The target is a bacterial methylated-DNA--[protein]-cysteine S-methyltransferase, which repairs DNA by transferring an alkyl group from a damaged base to one of its own cysteines. The binding site spans an arginine-rich helix, neighboring helices and adjoining loops.

Target sequence: MNSLSARIIEAVRSVPYGSVATYGDIAFLAGHPKAARRVARLLHSSSASLQLPWHRVVGSQGKILLKGAGFDEQKRRLQAEGVIVDTQGRIDLELYRAKSADEGPLI

Starting antibody Fv: VH: QVQLQESGPGLVEPSGTLSLTCAVSGGFEGGLYAWTWVRQTPGTGLEWIGEIDFEGSTDYNPSLKSRVTISVDKSKNQFSLKLSSVIAADTAAYYCARESLIFGGEDYWGQGTLVTVSS VL: DIQMTQSPSSLSASVGDRVSITCRASQNIDFFLNWYQQKPGKAPKLLINAASNLQSGVPSRVSGSGSGTDFTLTISSLQSEDFATYYCQQVEDAPLTFGQGTKVEIK

The two are predicted to dock like this:
């Protein structure tokens, strides 16, 4: 596991229950603002084996970007955490975005 | 059911700028994708030029980085390639493609367009 | 840059033959390896991503295996539509480099 992957994993794990972060938020926290593609790949190719809360990561406009079964599962998991998700997969980031903590990681 | 189509001039003068546009049916909404340019010659084979991802971030082949710009026009459902200061070695078939970011791979390709660098 | 070396550069085979094409990465790319088929005058077609994930519509006689640095594309019983050039591509790290290709020709 390279150091970028480790930082991405740490950043994703820091997103609190009932909160969300964007792919860009995670990339920024990992120290590589342009690494959103690496975040997406790691979350959606490895999350089951690493038990990552991949469902807490959404697009920059508060939208679930997965399609089909992935959309349904992410919506279901977020709703189970008390996050309101509309029929189009949109989440109010003002309400649910994990605080960009001035003290470092999102938690 | 995404369709991609390249367009642009097929002939470019040396030291000029190669400029291509890729029309994307269905637009850019809702997906973990990057939008990619690849070129091909018999001598160099397939070469990844660069991409622009779903967040608007670009990544370019270091061999071309100083000469390449990839951009998106969401209102026209298009993304574009500009390659400046072209030389004869830039003569190639140019493809636009969509990269699926979940597992990787260019799953939809344009038909390709030949660009010749010649006076 | 991660270099991808395919072997062989070309091969001749008959319908019904089993053929294998290898691809070697200059460094560990885990499973981030794609295989493409290209016929003359056409764009490449994605056959396999993540080393072994067969794409929709690709016949089951086509398979991929390997991880790390060594990968194999296998066609278990060659058909007339399989005569083409095959490329591997790594997608672990940019630039997303291709192998030089393997041409499969009618014997």
């Amino acid at each position: 596991m390279n150091s970028l992957s480790a930082r991405i994993i740490e950043a994703v794990r820091s997103v609190p229950y009932g909160s969300v972060a964007t792919y860009g938020d995670i990339a920024f926290l990992a120290g590589h603002p342009k690494a959103a593609r690496r975040v997406a790949r790691l979350l959606h190719s490895s999350s089951a084996s690493l038990q990552l809360p991949w469902h807490r990561v959404v697009g920059s406009q508060g939208k679930i970007l997965l399609k089909g079964a992935g959309f349904d599962e992410q919506k279901r998991r977020l709703q189970a955490e008390g996050v309101i998700v509309d029929t189009q997969g949109r989440i109010d980031l003002e309400l649910y975005r994990a605080k960009s903590a001035d003290e470092g990681p999102l938690i | 059911q995404v369709q991609l189509q390249e367009s642009g001039p097929g002939l470019v003068e040396p030291s000029g700028t190669l400029s291509l546009t890729c029309a994307v049916s269905g637009g850019f909404e809702g997906g973990l994708y990057a939008w990619t340019w690849v070129r091909q010659t018999p001598g160099t084979g397939l070469e990844w030029i660069g991409e622009i991802d779903f967040e608007g971030s670009t990544d370019y082949n270091p061999s071309l980085k100083s000469r390449v710009t990839i951009s998106v026009d969401k209102s026209k459902n298009q993304f574009s390639l500009k390659l400046s200061s072209v030389i004869a070695a830039d003569t190639a078939a140019y493809y636009c493609a969509r990269e699926s970011l979940i597992f990787g791979g260019e799953d939809y390709w344009g038909q390709g367009t030949l660009v010749t660098v010649s006076s | 840059d991660i270099q991808m070396t395919q072997s062989p550069s070309s091969l001749s085979a008959s319908v019904g033959d089993r053929v294998s094409i290898t691809c070697r990465a200059s460094q560990n790319i885990d499973f981030f390896l794609n295989w493409y088929q290209q016929k003359p005058g056409k764009a490449p077609k994605l056959l396999i991503n993540a080393a072994s994930n067969l794409q929709s519509g690709v016949p089951s006689r086509v398979s991929g295996s390997g991880s790390g640095t060594d990968f194999t594309l296998t066609i278990s019983s060659l058909q007339s539509e399989d005569f083409a050039t095959y490329y591997c591509q790594q997608v672990e790290d940019a630039p997303l480099t291709f192998g030089q290709g393997t041409k499969v020709e009618i014997k």

Binder residues are labeled HC (heavy chain) or LC (light chain), and unlabeled residues belong to the target. Numbering is sequential along each chain and follows no antibody scheme. All structures and outcomes are computed predictions for the interface, not measurements.

At the start, HC E51 and HC E99 form salt bridges with R37, HC E99 also pairs with R41, and LC E92 and LC D93 pair with R38. HC L32 and HC F54 rest against Y23 and L65. Each step makes one mutation in the incumbent, the best design so far, and is judged against it.

## Step 1: HC E29->Y

The predicted interface after HC E29->Y is plausibly as stable as before. Neither glutamate nor tyrosine keeps a lasting contact with the target from this CDR-H1 position, which may be why trading a charge for an aromatic ring matters little. The starting design remains the incumbent.

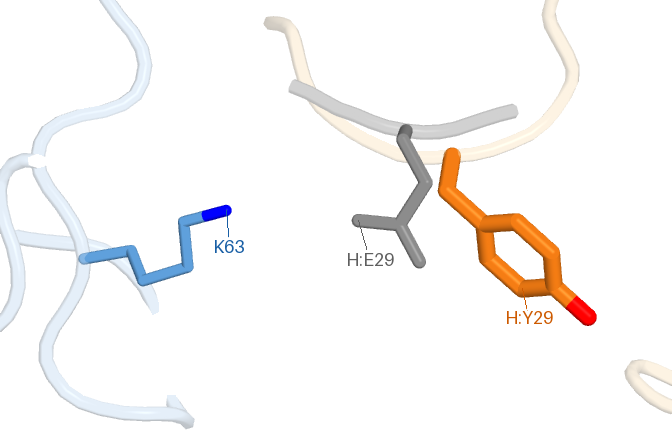
HC E29->Y is shown with target K63, with the old side chain in gray, the new one in orange and the target in blue. Each close-up shows one of several predicted models, with close polar atoms joined by dashes; only those that persist from model to model count as bonds in the text.

## Step 2: HC S57->R

HC S57->R likely disfavors complex formation in the model. The CDR-H2 serine only brushes K34, and the arginine only brushes G24 and P33. These marginal contacts do not explain the decline, although added positive charge may be unwelcome beside a basic surface. The mutation is dropped.

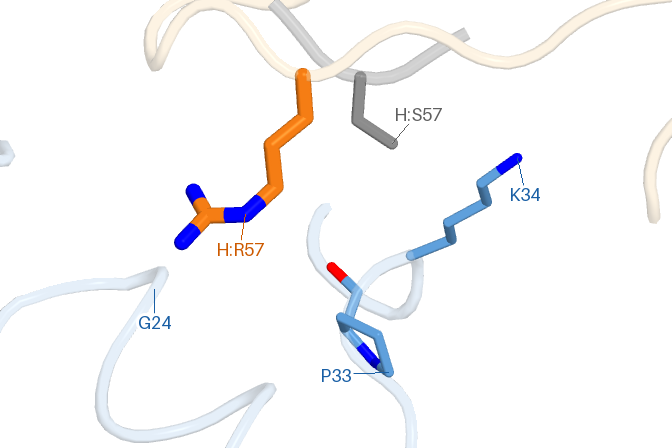
HC S57->R is shown with target G24, P33 and K34.

## Step 3: HC E55->D

HC E55->D seems to leave predicted affinity intact. The CDR-H2 glutamate lightly touches Y23, G24, A36, G59 and S60, whereas the shorter aspartate settles against S60 and hydrogen-bonds to its backbone and side chain. LC L96 also meets R37. The added contacts bring no clear advantage, and glutamate stays.

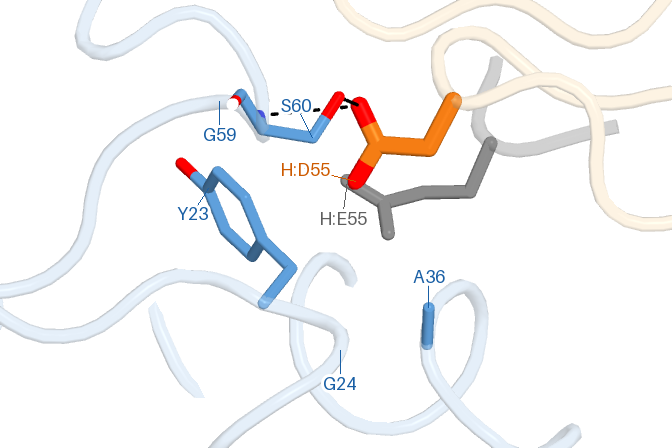
HC E55->D is shown with target Y23, G24, A36, G59 and S60.

## Step 4: HC G31->L

After HC G31->L, the binder is predicted to bind more loosely. The CDR-H1 glycine grazes L65 and K67, while leucine lies against K67. New polar contacts join HC D53 and HC S57 to R37, and LC D30 to S5. These gains do not account for the result; the loop may depend on the small size or backbone freedom of glycine, which is retained.

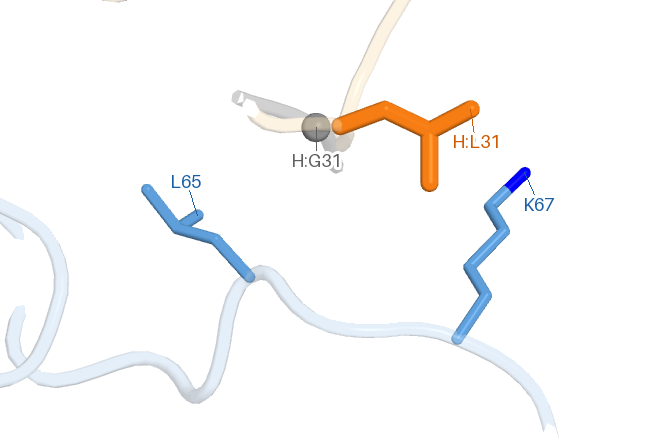
HC G31->L is shown with target L65 and K67.

## Step 5: HC G30->R

With HC G30->R, the modelled interface is plausibly no more or less stable. Both residues make a backbone hydrogen bond from CDR-H1 to K67. Such a bond needs no particular side chain, which may explain the tolerance. The incumbent is unchanged.

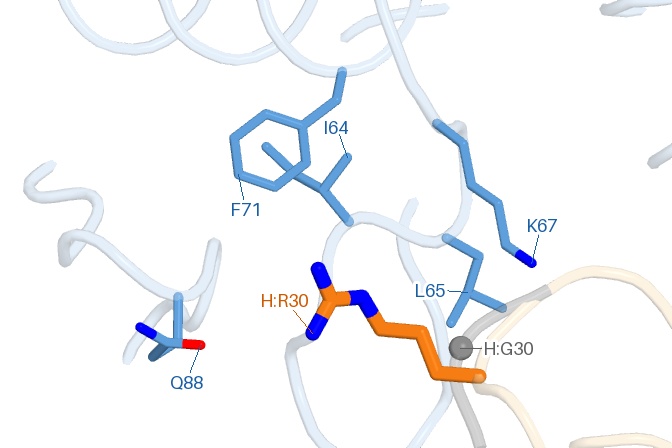
HC G30->R is shown with target I64, L65, K67, F71 and Q88.

## Step 6: HC L101->Y

HC L101->Y likely leaves predicted complex formation unaffected. The CDR-H3 leucine leans on R37, and the larger tyrosine extends this contact to A40 and R41. Leucine may already supply the packing that matters here, and it is kept.

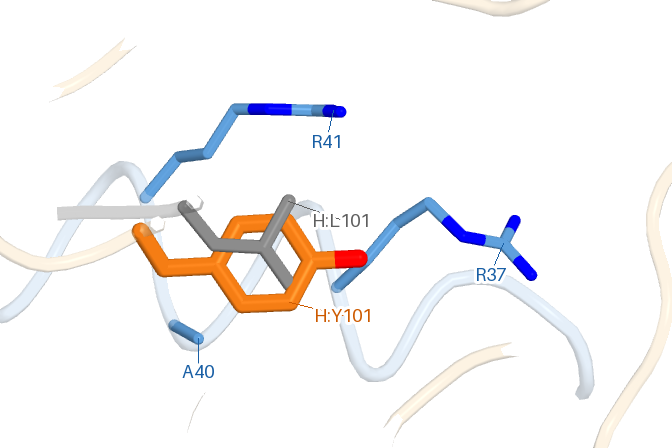
HC L101->Y is shown with target R37, A40 and R41.

## Step 7: LC F32->E

LC F32->E seems to enhance predicted affinity. In CDR-L1, a phenylalanine lying against R41 gives way to a glutamate that forms a salt bridge with it. HC I102 gains a backbone hydrogen bond to R41 as LC V91 loses its own, LC L96 contacts R37, and the salt bridge from LC D93 to R38 disappears. Charge pairing probably suits this basic helix better than aromatic packing does. The variant becomes the incumbent.

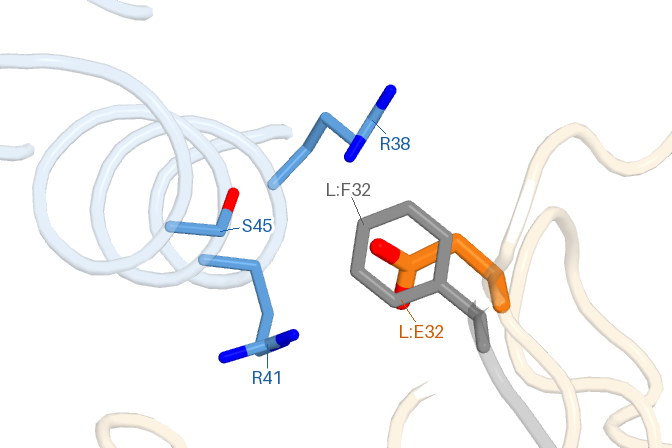
LC F32->E is shown with target R38, R41 and S45.

## Step 8: HC G31->V

After HC G31->V, the binder is expected to bind far more loosely. Glycine skims L65 and K67, and valine skims only K67. HC I102 loses its backbone hydrogen bond to R41, while LC E32 gains a salt bridge with R38. So modest an exchange hardly explains the large decline. As with leucine, the side chain may disturb the loop, and it is rejected.

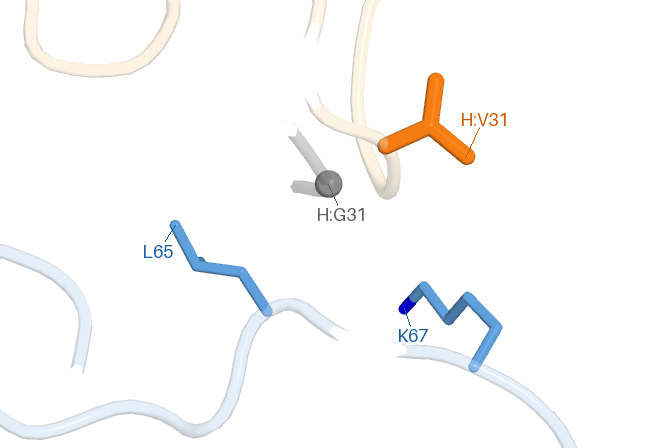
HC G31->V is shown with target L65 and K67.

## Step 9: LC E32->G

The computed interface after LC E32->G is plausibly less stable. Removing the carboxylate reduces the salt bridge with R41 to a faint touch, and HC I102 loses its bond to that arginine. LC E92 now pairs with R41, LC V91 regains its backbone bond there, and HC E55 bonds to the Y23 backbone. These apparently fail to compensate, so LC E32 stays.

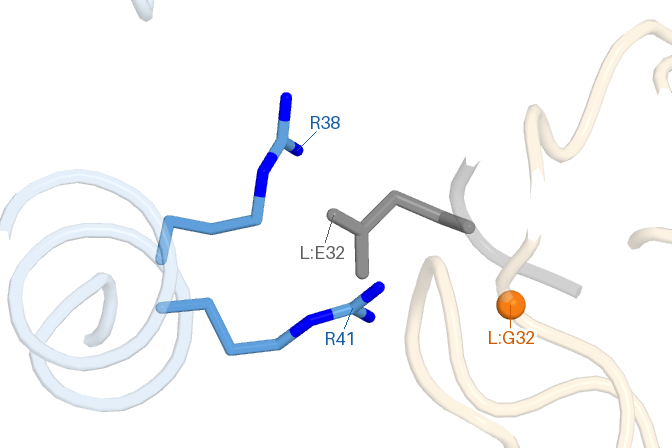
LC E32->G is shown with target R38 and R41.

## Step 10: HC G31->R

HC G31->R is predicted to disfavor complex formation strongly. Glycine sits just within reach of L65 and K67, but the arginine variant cannot be placed reliably on the target, so its contacts are unknown. Charge repulsion from K67 is possible, yet a need for glycine better fits leucine, valine and arginine together. The incumbent stands.

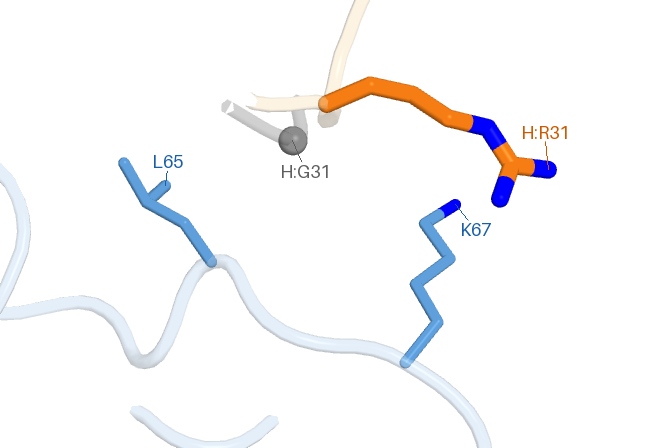
HC G31->R is shown with target L65 and K67.

## Step 11: HC E55->Y

HC E55->Y seems to diminish predicted affinity sharply. In the current incumbent, the glutamate rests on S60 and hydrogen-bonds to the backbones of G24 and S60. The tyrosine variant yields no trustworthy binding geometry. Since aspartate is tolerated in the starting design, this spot probably suits a carboxylate better than a bulky ring. The mutation is discarded.

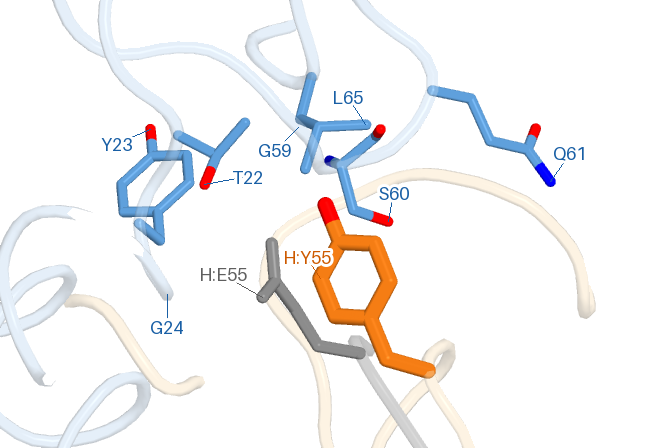
HC E55->Y is overlaid on the incumbent's pose, with target residues including Y23, G24, G59 and S60.

## Step 12: HC F54->Y

After HC F54->Y, the modelled binder likely binds more loosely. The CDR-H2 phenylalanine nestles among Y23, A36 and L65, whereas tyrosine keeps only L65. Elsewhere, HC E55 meets G59, LC D30 meets N2, and the backbone bond to R41 passes from HC I102 to LC V91. The added hydroxyl may fit poorly in this largely nonpolar patch, and phenylalanine is retained.

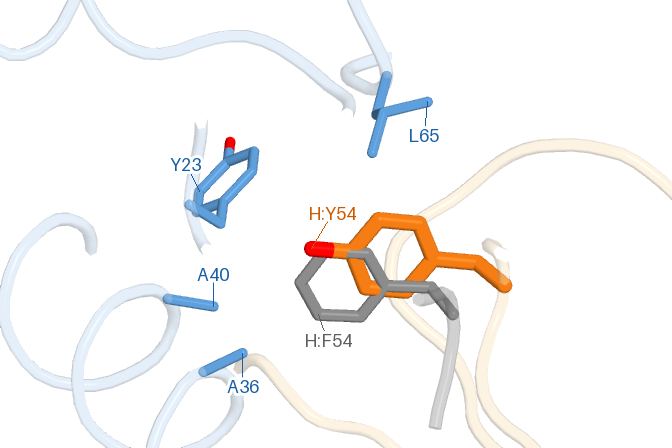
HC F54->Y is shown with target Y23, A36, A40 and L65.

## Step 13: LC E32->L

The predicted interface after LC E32->L is plausibly less stable. The salt bridge with R41 is lost, leucine merely grazes S45, and the binder shifts on the target. HC I102 releases R41 and H44, and LC L96 leaves R37, while HC L32 reaches L66 and HC E51 and HC D53 press against R37. Phenylalanine, glycine and leucine all trail glutamate, which suggests that its charge is the useful feature. LC E32 is kept.

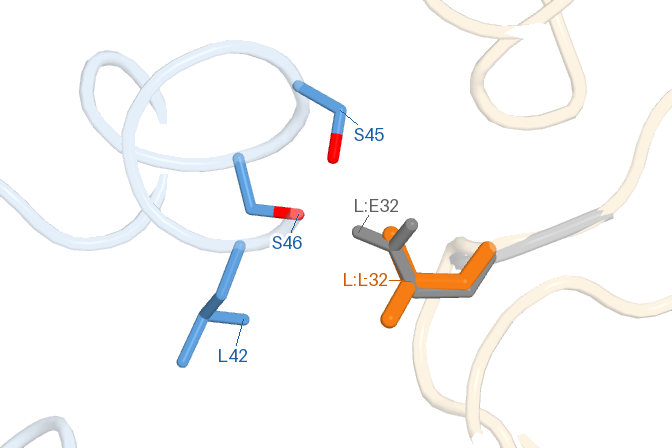
LC E32->L is shown with target L42, S45 and S46, with the earlier binder overlaid on the new pose.

## Step 14: HC I102->S

HC I102->S likely favors complex formation, by a large predicted margin. The CDR-H3 isoleucine contacts H44 and makes a backbone hydrogen bond to R41, whereas serine only brushes H44 and L66. HC L101 gains contact with R41, LC N28 settles against N2 with a backbone hydrogen bond, and LC L96 leaves R37. The serine's own contacts do not explain the gain; a smaller, polar residue may let the surrounding loops seat better. This variant becomes the incumbent.

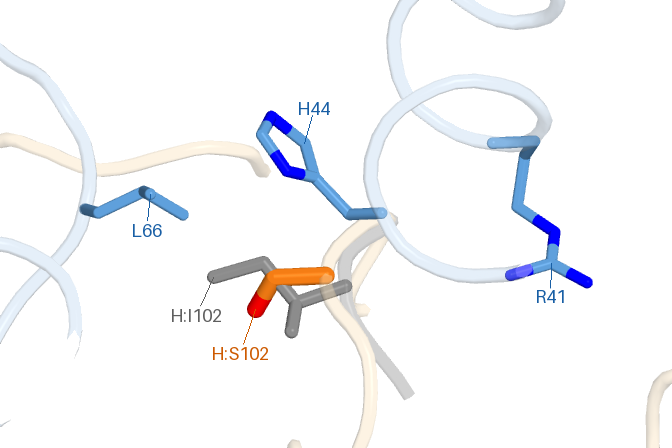
HC I102->S is shown with target R41, H44 and L66.

## Step 15: HC Y33->N

HC Y33->N seems to diminish computed affinity greatly. The CDR-H1 tyrosine hydrogen-bonds to K67, but the shorter asparagine holds no persistent contact. The binder shifts, HC G30 loses its bond to K67, and LC N28 parts from N2. New packing of HC L32 on A40, HC F54 on R37 and HC F103 on W54 does not make up the difference. The tyrosine may help set the binder's orientation, and it is retained.

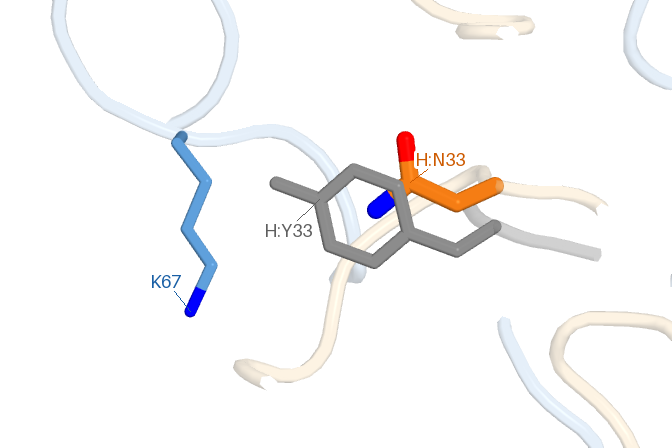
HC Y33->N is shown with target K67.

## The resulting design

The best design carries LC F32->E/HC I102->S. It is predicted to bind far better than the starting design, and its interface is modelled with confidence.

Final sequence: VH: QVQLQESGPGLVEPSGTLSLTCAVSGGFEGGLYAWTWVRQTPGTGLEWIGEIDFEGSTDYNPSLKSRVTISVDKSKNQFSLKLSSVIAADTAAYYCARESLSFGGEDYWGQGTLVTVSS VL: DIQMTQSPSSLSASVGDRVSITCRASQNIDFELNWYQQKPGKAPKLLINAASNLQSGVPSRVSGSGSGTDFTLTISSLQSEDFATYYCQQVEDAPLTFGQGTKVEIK

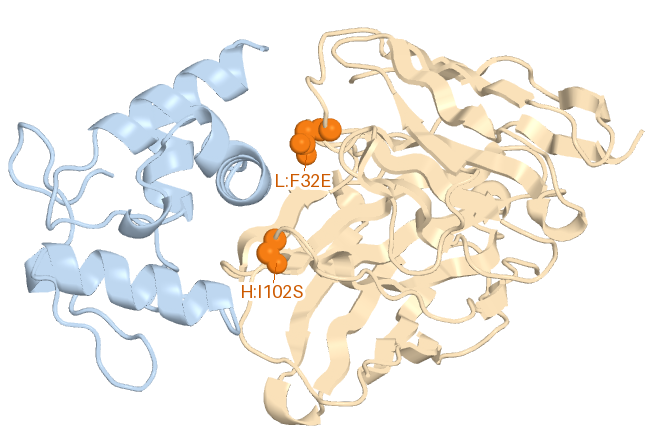
The whole complex is shown with the target in pale blue, the binder in pale orange and the side chains from LC F32->E/HC I102->S as orange spheres.

The predictions favor acidic side chains facing the basic helix: HC E51 and HC E99 at R37, LC D30 and LC E92 at R38, and LC E32 at R41. Of these, only LC E32 is tested by mutation. Nonpolar packing complements the charges, with HC L32 and HC F54 on Y23 and L65, and HC L101 along R37, A40 and R41, where tyrosine also appears acceptable.

Around this core, the predictions favor a carboxylate at HC 55 near S60, tyrosine at HC 33 to reach K67, glycine at HC 31, and small, polar serine over isoleucine at HC 102. They argue against larger residues at HC 31, uncharged residues at LC 32, tyrosine at HC 54 or HC 55, asparagine at HC 33, and arginine at HC 57. For this target, matched charge and suitable side-chain size appear to be better guides to predicted binding than added contact alone.